Substitutions in a nanobody against a LuxR-type helix-turn-helix domain

The target was an HTH luxR-type domain-containing protein from Anaerolineae, possibly represented here by just one of its domains. The site lay on its helices and adjoining loops, and the binder was a 116-residue nanobody.

Target sequence: MSNSKTDTKIQMKLHLTPRQRQCLHLTARGLTAKATALHLGISERMVRMHLEGARLRLTAGSTAQAIYLATKMGII

Starting nanobody: EVQLQASGGGLVQAGGSLRLSCAASRSISDMVVMGWYRQAPGKQRELVASILSGGETEYPDSVKGRFAISRDNAENTVYLQMNSLKPEDTAVYYCNTLARSLNQFWGQGTQVTVSS

Computed backbone of the complex, before any changes:
Amino acid sequence: MSNSKTDTKIQMKLHLTPRQRQCLHLTARGLTAKATALHLGISERMVRMHLEGARLRLTAGSTAQAIYLATKMGII
Amino acid sequence: EVQLQASGGGLVQAGGSLRLSCAASRSISDMVVMGWYRQAPGKQRELVASILSGGETEYPDSVKGRFAISRDNAENTVYLQMNSLKPEDTAVYYCNTLARSLNQFWGQGTQVTVSS
């Protein structure tokens, strides 16, 4: 039977949009929403929306949990 | 507290190149994000290039491959190399920085005009 761990990583990657991944990655690197927004050329509100979207797609209760899950799965 | 002086703009024909400079009044080694934005008449200011303290860069698709941001910590200057310029690149270009304190600083604009 196929390895369910591998399938889960593939499906987690397919669930995050590129912007959600970028915002989560930069947040994990320690950038504030303001720094992230400035670097990506979008508003802070948009950064927070993308982080919320990432939390929902990962079924995470917090941004910290979303970062943990995404890092563990290699999404970034 | 930090003054940024942008220079290097001018009139250039399509296909040409320009290099913009943004000289800071203090060390740029403490800046988290440094970048260039542009604004054409009647349009919103948009990101052109950004560089993090660690060297990671970001560009919109409209300039990717044609523009390159770099920085020189010894000279406290950020550069934007603009190649293969197009009339749609005509705009006022602004440099900006964000310090670790989260204070944000903008330079005065420099006009870039690309004629066909």

Residues are numbered sequentially along each chain, without an antibody numbering scheme. All structures and binding outcomes were computed, and none was measured.

In the starting model, the nanobody surrounded the target's Leu38 and His39. Framework Tyr37, CDR1 Val33 and several CDR3 residues met Leu38, while CDR2 lay against His39 and formed salt bridges with the target's Arg19 and Arg29. Each mutant was built from the best design so far and compared with it.

The first mutant was p.Leu52Gly + p.Glu58Tyr + p.Leu98Glu. In CDR2, Leu52 had rested on the target's Leu31 and His39, and Glu58 had paired with its Arg19 and hydrogen-bonded to Gln22. In CDR3, Leu98 had covered the target's Lys34, Ala35 and Leu38. Predicted binding was far weaker, and no reliable pose emerged. Giving up hydrophobic packing and a salt bridge together was probably too costly, though no single substitution could be blamed.

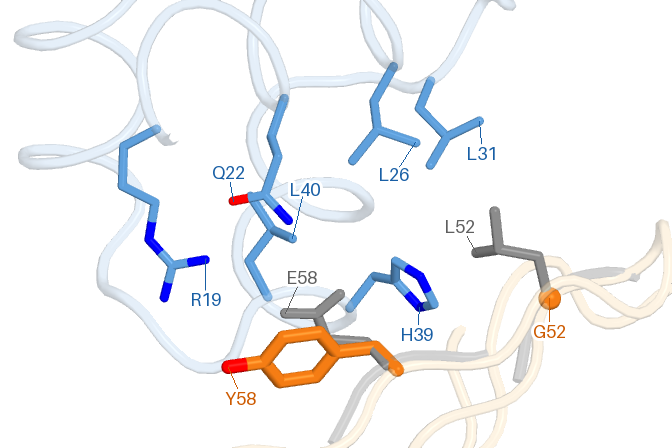
Substitutions p.Glu58Tyr + p.Leu52Gly on the earlier pose near the target's Arg19, Leu31 and His39, with old side chains gray, new ones orange and target residues blue. The close-ups each come from a single predicted structure, whose polar contacts are dashed; the text counts only contacts that most of the models share.

In p.Leu52Ile + p.Gln104Lys, Leu52 changed along with CDR3 Gln104, which had touched the target's Leu38. The result was predicted to be a much looser binder, and it could not be placed with confidence. A branch nearer the backbone or an added positive charge might have been responsible.

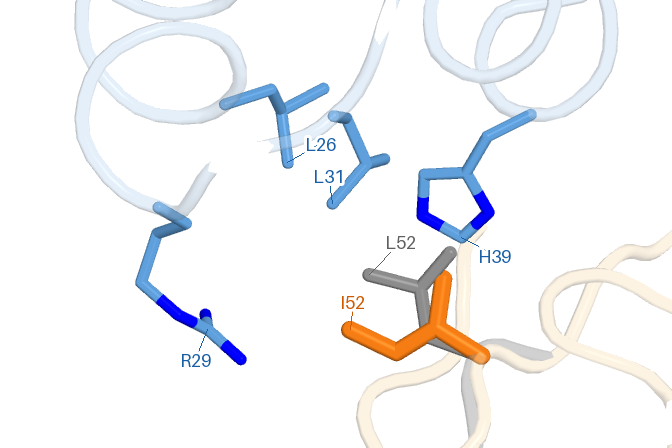
Substitution p.Leu52Ile on the earlier pose, beside the target's Leu31 and His39.

The substitution p.Gly54Tyr put a ring on a CDR2 position with no consistent target contact. The modelled interface was far less stable, with no dependable pose. Glycine can adopt loop shapes that other residues resist, but the contacts offered no explanation.

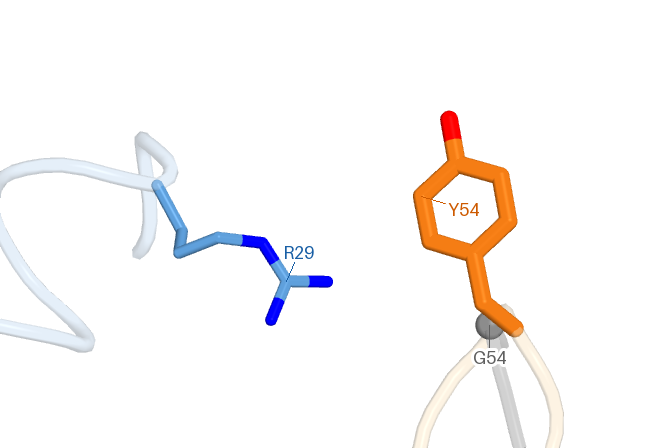
Substitution p.Gly54Tyr on the earlier pose, beside the target's Arg29.

Next came p.Ile51Gly + p.Asn96Val + p.Leu98His. CDR2 Ile51 had only grazed the target's His39, while CDR3 Asn96 and Leu98 had both met its Leu38. This mutant was predicted to grip the target better and became the best design so far. Val96 lay against Leu38, and His98 kept the target's Lys34 and Ala35 but left Leu38. Gly51 still grazed His39. Binder Val32 replaced Leu52 against the target's Leu31, and binder Leu102 lost a backbone hydrogen bond to Lys34. Valine plausibly suited a leucine neighbor better than polar asparagine had, though its contribution was not isolated.

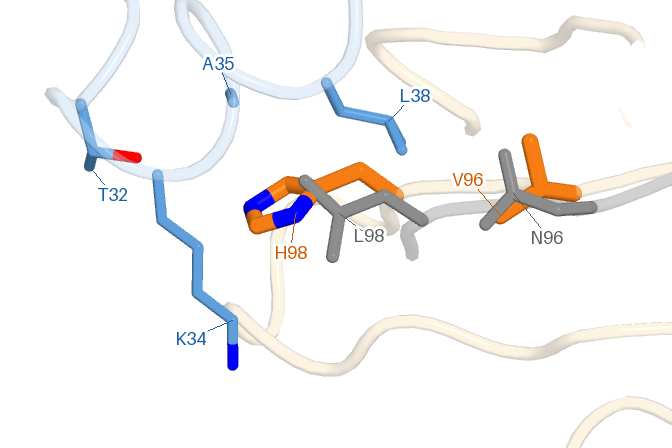
Substitutions p.Leu98His + p.Asn96Val beside the target's Lys34, Ala35 and Leu38.

In p.Ser50Tyr, the residue replaced was a CDR2 serine that had nestled against the target's His39 and hydrogen-bonded to it. Predicted affinity fell sharply, and no credible pose was found. The ring probably could not fit the space that serine occupied.

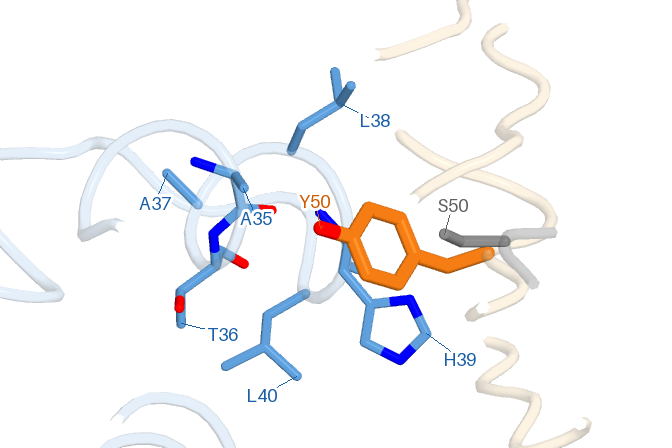
Substitution p.Ser50Tyr on the earlier pose, near the target's Leu38, His39 and Leu40.

The mutant p.Gly51Ile + p.Gly54Tyr changed glycines that had just brushed the target's His39 and Arg29, respectively. Its computed binding was stronger, and both substitutions were carried forward. Tyr54 packed against Arg29, and the restored Ile51 remained marginal. Binder Leu52 regained the target's Leu31, while binder Glu56 lost its salt bridge to Arg29. Aromatic rings often lie favorably against arginine, but either substitution could have helped. This design differed from the earlier Tyr54 mutant only by Val96 and His98, so the effect of the tyrosine apparently depended on CDR3.

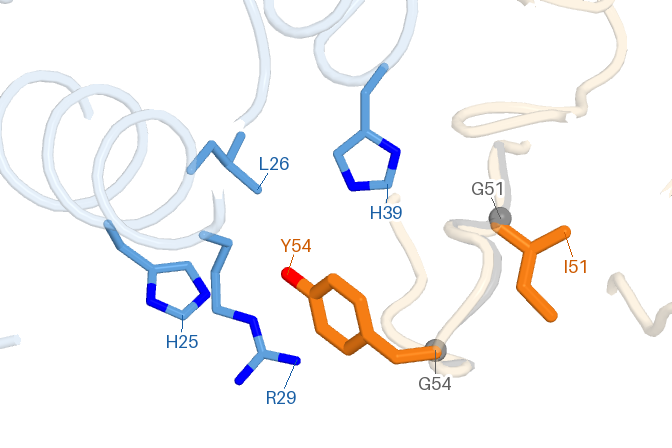
Substitutions p.Gly54Tyr + p.Gly51Ile near the target's Arg29 and His39.

In p.Val32Ile + p.Val96Ile, the binder's valines against the target's Leu31 and Leu38 each grew by one carbon. The model indicated a far looser binder in a different pose, with Ile32 on the target's Leu69 and Met73 and Ile96 on its Thr59. The original fit may have left little spare room at one or both positions.

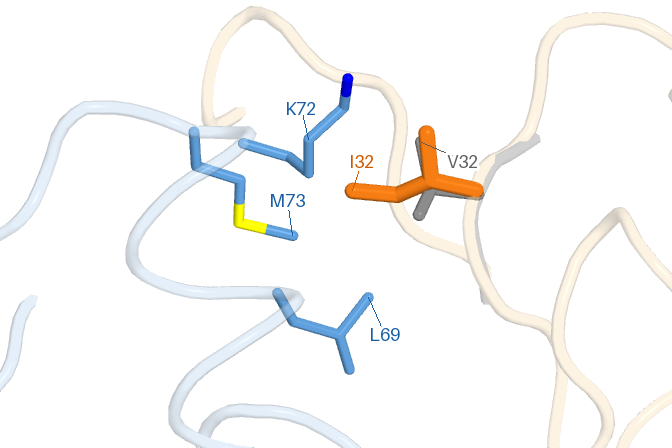
Substitution p.Val32Ile near the target's Leu69, Lys72 and Met73, with the old binder laid onto the new pose.

The substitution p.Gln104Lys was then made alone. The glutamine by now lay against the target's Lys34 and Leu38. The interface was predicted to be much less stable, and Lys104 made no lasting contact. Repulsion from Lys34 was a likely cause, and this substitution may also have hurt the earlier mutant that contained it.

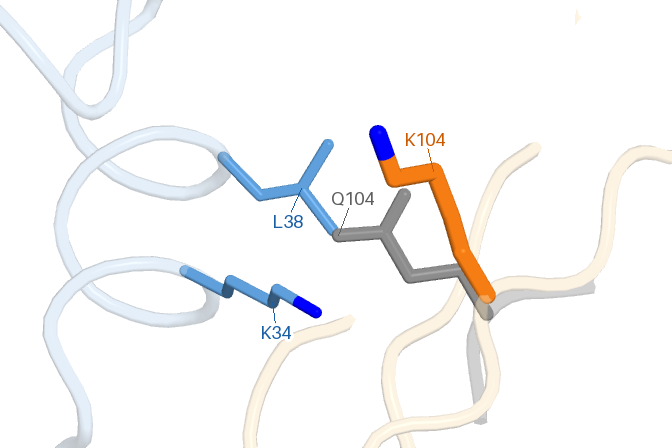
Substitution p.Gln104Lys beside the target's Lys34 and Leu38.

The mutant p.Glu56Lys + p.Val96Lys + p.Thr97Phe altered CDR2 Glu56, now hydrogen-bonded to the target's His25, along with Val96 on the target's Leu38 and Thr97 at its fringe. The predicted grip was far worse, and no pose could be trusted. Added lysines probably suited this positively charged surface poorly, especially against a leucine, though the bulky phenylalanine could also have interfered.

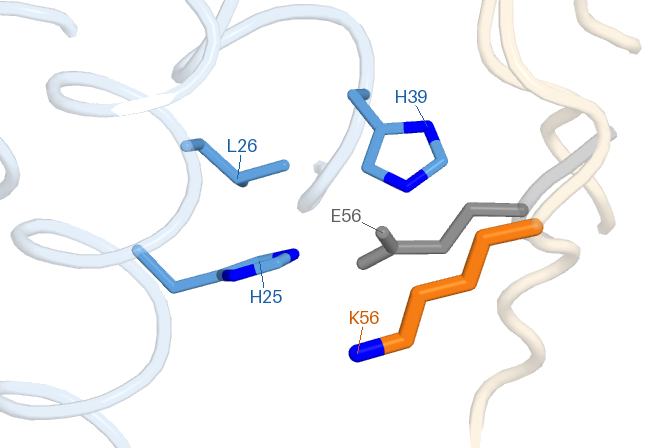
Substitution p.Glu56Lys on the earlier pose, near the target's His25, Leu26 and His39.

In p.Thr57Trp + p.Thr97Val + p.Leu102Tyr, all the old residues had been peripheral, with Thr57 near the target's His39, Thr97 near its Leu38, and Leu102 near its Thr32 and Lys34. Computed affinity dropped steeply, leaving no convincing pose. Such slight contacts did not explain the loss, though the large rings might have crowded the interface or reshaped the loops.

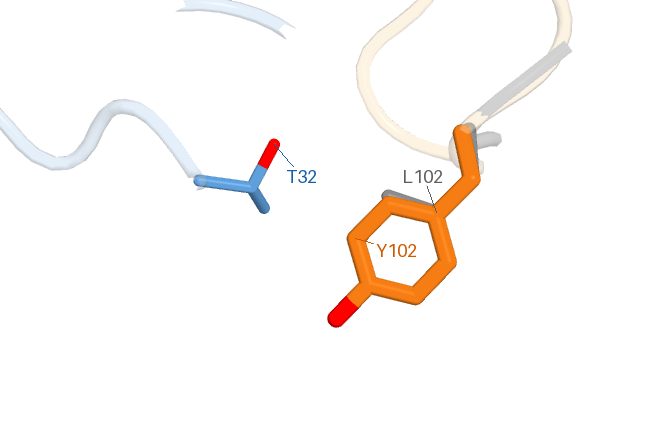
Substitution p.Leu102Tyr on the earlier pose, beside the target's Thr32.

The mutant p.Ile51Leu + p.Leu52Ile + p.Glu58Arg swapped isomers at the binder positions by the target's His39 and Leu31, and reversed the charge that had paired with its Arg19. Modelled binding was weaker. Leu51 and Ile52 kept their predecessors' contacts. Arg58 still lay on the target's His39 and Leu40, but it lost the hydrogen bond to Gln22 and brought a like charge close to Arg19. That made the charge reversal the likeliest cause, although it was not tested alone.

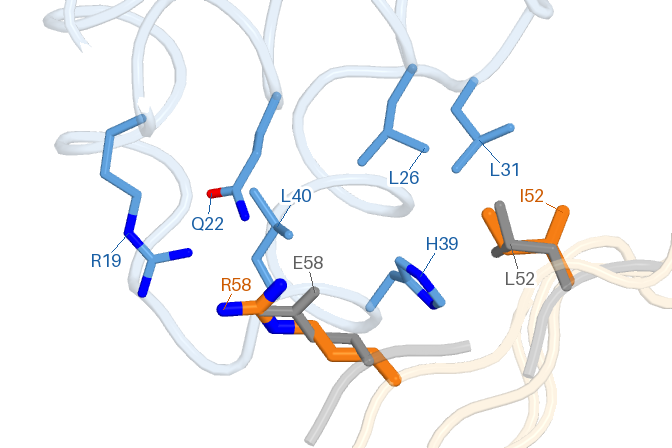
Substitutions p.Glu58Arg + p.Leu52Ile near the target's Arg19, Gln22, Leu31 and His39.

The substitution p.Leu102Asp replaced the CDR3 leucine that had skimmed the target's Thr32 and Lys34. The mutant was predicted to be a tighter binder and became the best design so far. Asp102 packed against Thr32 and hydrogen-bonded to it, and the backbone hydrogen bond to Lys34 returned. A short, negative side chain plausibly suited an edge presenting a hydroxyl and a lysine.

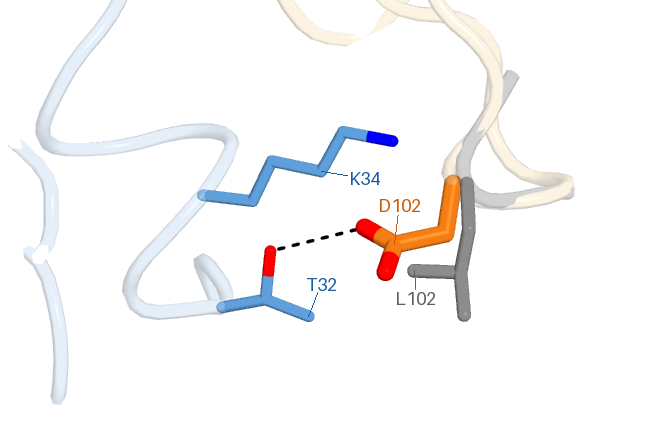
Substitution p.Leu102Asp beside the target's Thr32 and Lys34.

In p.Asp102Pro, proline replaced the aspartate bonded to the target's Thr32 and Lys34. The computed interface was less stable. Pro102 made only a glancing contact with Lys34, and binder Gln104 also lost touch with that lysine. Proline has neither a polar side chain nor a backbone amide hydrogen, which probably explained the missing bonds.

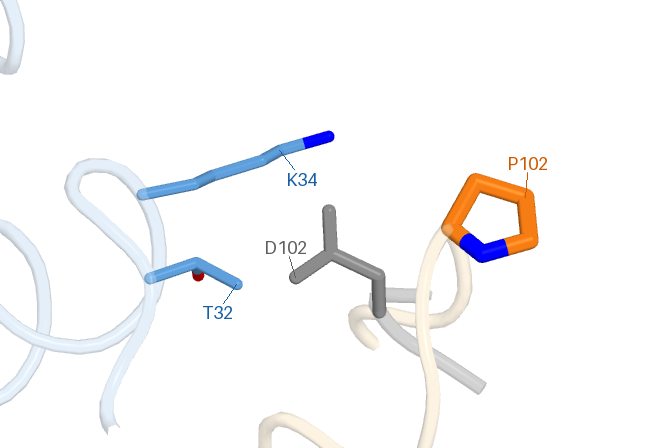
Substitution p.Asp102Pro beside the target's Thr32 and Lys34.

The substitution p.Leu52Pro changed the CDR2 leucine spanning the target's Leu31 and His39. The mutant was expected to grip less well. Pro52 retained only His39. Binder Glu56 traded its hydrogen bond to the target's His25 for a backbone one to His39, and binder Val33 lost the target's Ala35. The shorter, rigid residue seemed to shift the loop as well as reduce packing.

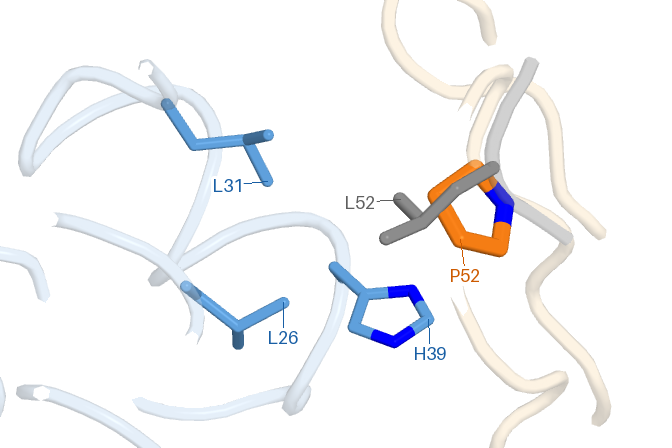
Substitution p.Leu52Pro near the target's Leu26, Leu31 and His39.

In p.Ser50Ala, the binder gave up the hydroxyl that had bonded to the target's His39. Predicted affinity was lowered. Ala50 still touched His39, but the hydrogen bond disappeared, and binder Leu52 slipped off the target's Leu31. Together with the tyrosine mutant, this suggested that the position needed both small size and a hydrogen-bonding group.

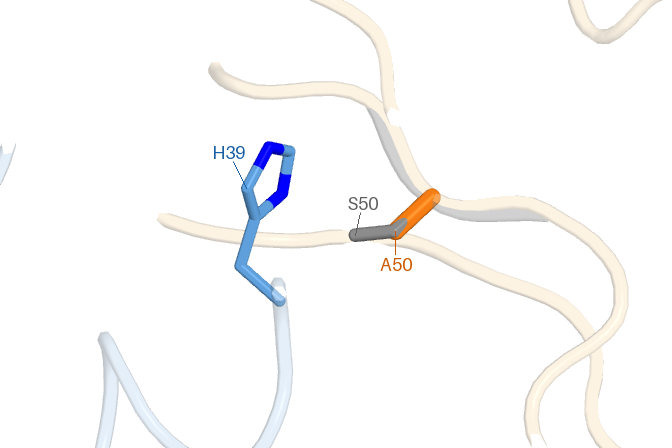
Substitution p.Ser50Ala beside the target's His39.

The mutant p.Asp102Leu + p.Gln104Gly replaced the aspartate bonded to the target's Thr32 and Lys34 and the glutamine lying on its Lys34 and Leu38. Its predicted binding was weaker. Leu102 touched Thr32 without hydrogen bonding, and Gly104 had no steady contact. Leucine had already compared poorly with aspartate, so the cost of the glycine remained uncertain.

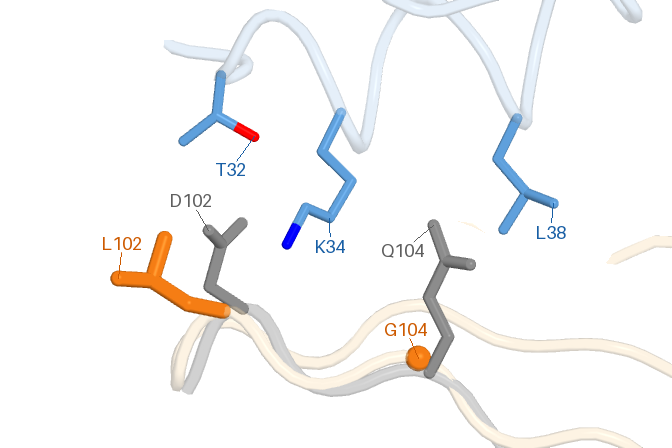
Substitutions p.Asp102Leu + p.Gln104Gly near the target's Thr32, Lys34 and Leu38.

The best design overall carried p.Gly54Tyr + p.Asn96Val + p.Leu98His + p.Leu102Asp. It was predicted to bind far better than the starting nanobody, through a confidently modelled interface.

Final nanobody: EVQLQASGGGLVQAGGSLRLSCAASRSISDMVVMGWYRQAPGKQRELVASILSYGETEYPDSVKGRFAISRDNAENTVYLQMNSLKPEDTAVYYCVTHARSDNQFWGQGTQVTVSS

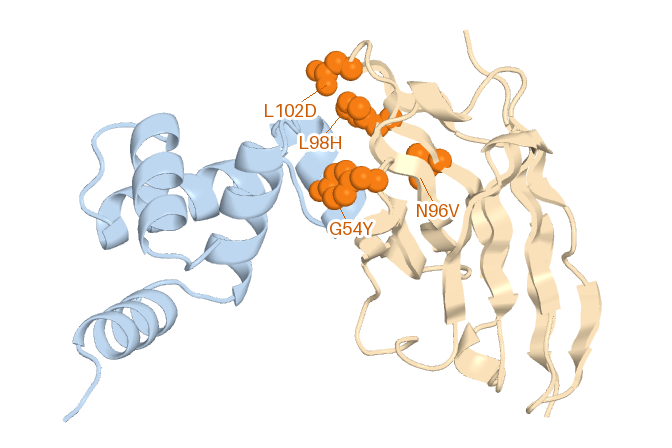
The whole final complex, with the target pale blue, the binder pale orange and the side chains that differ from the start as orange spheres.

The predictions favored a binder that enclosed the target's Leu38 and His39 with closely fitted side chains. Binder Val33, Tyr37, Val96 and a neutral Gln104 surrounded Leu38, while a small, hydrogen-bonding Ser50 and a hydrophobic Leu52 held His39. Binder Val32 and Leu47 extended the packing, although Val33, Tyr37 and Leu47 were never varied.

Around this core, the models favored acidic residues, with binder Glu58 facing the target's Arg19 and Gln22 and binder Asp102 facing its Thr32 and Lys34. Binder Tyr54 on the target's Arg29 was favored only in designs that also carried Val96 and His98, the latter resting on the target's Lys34 and Ala35. The predictions argued against added positive charge near the target's arginines and lysine, bulk at binder position 50, enlarging binder Val32 and Val96 together, and proline at binder positions 52 or 102.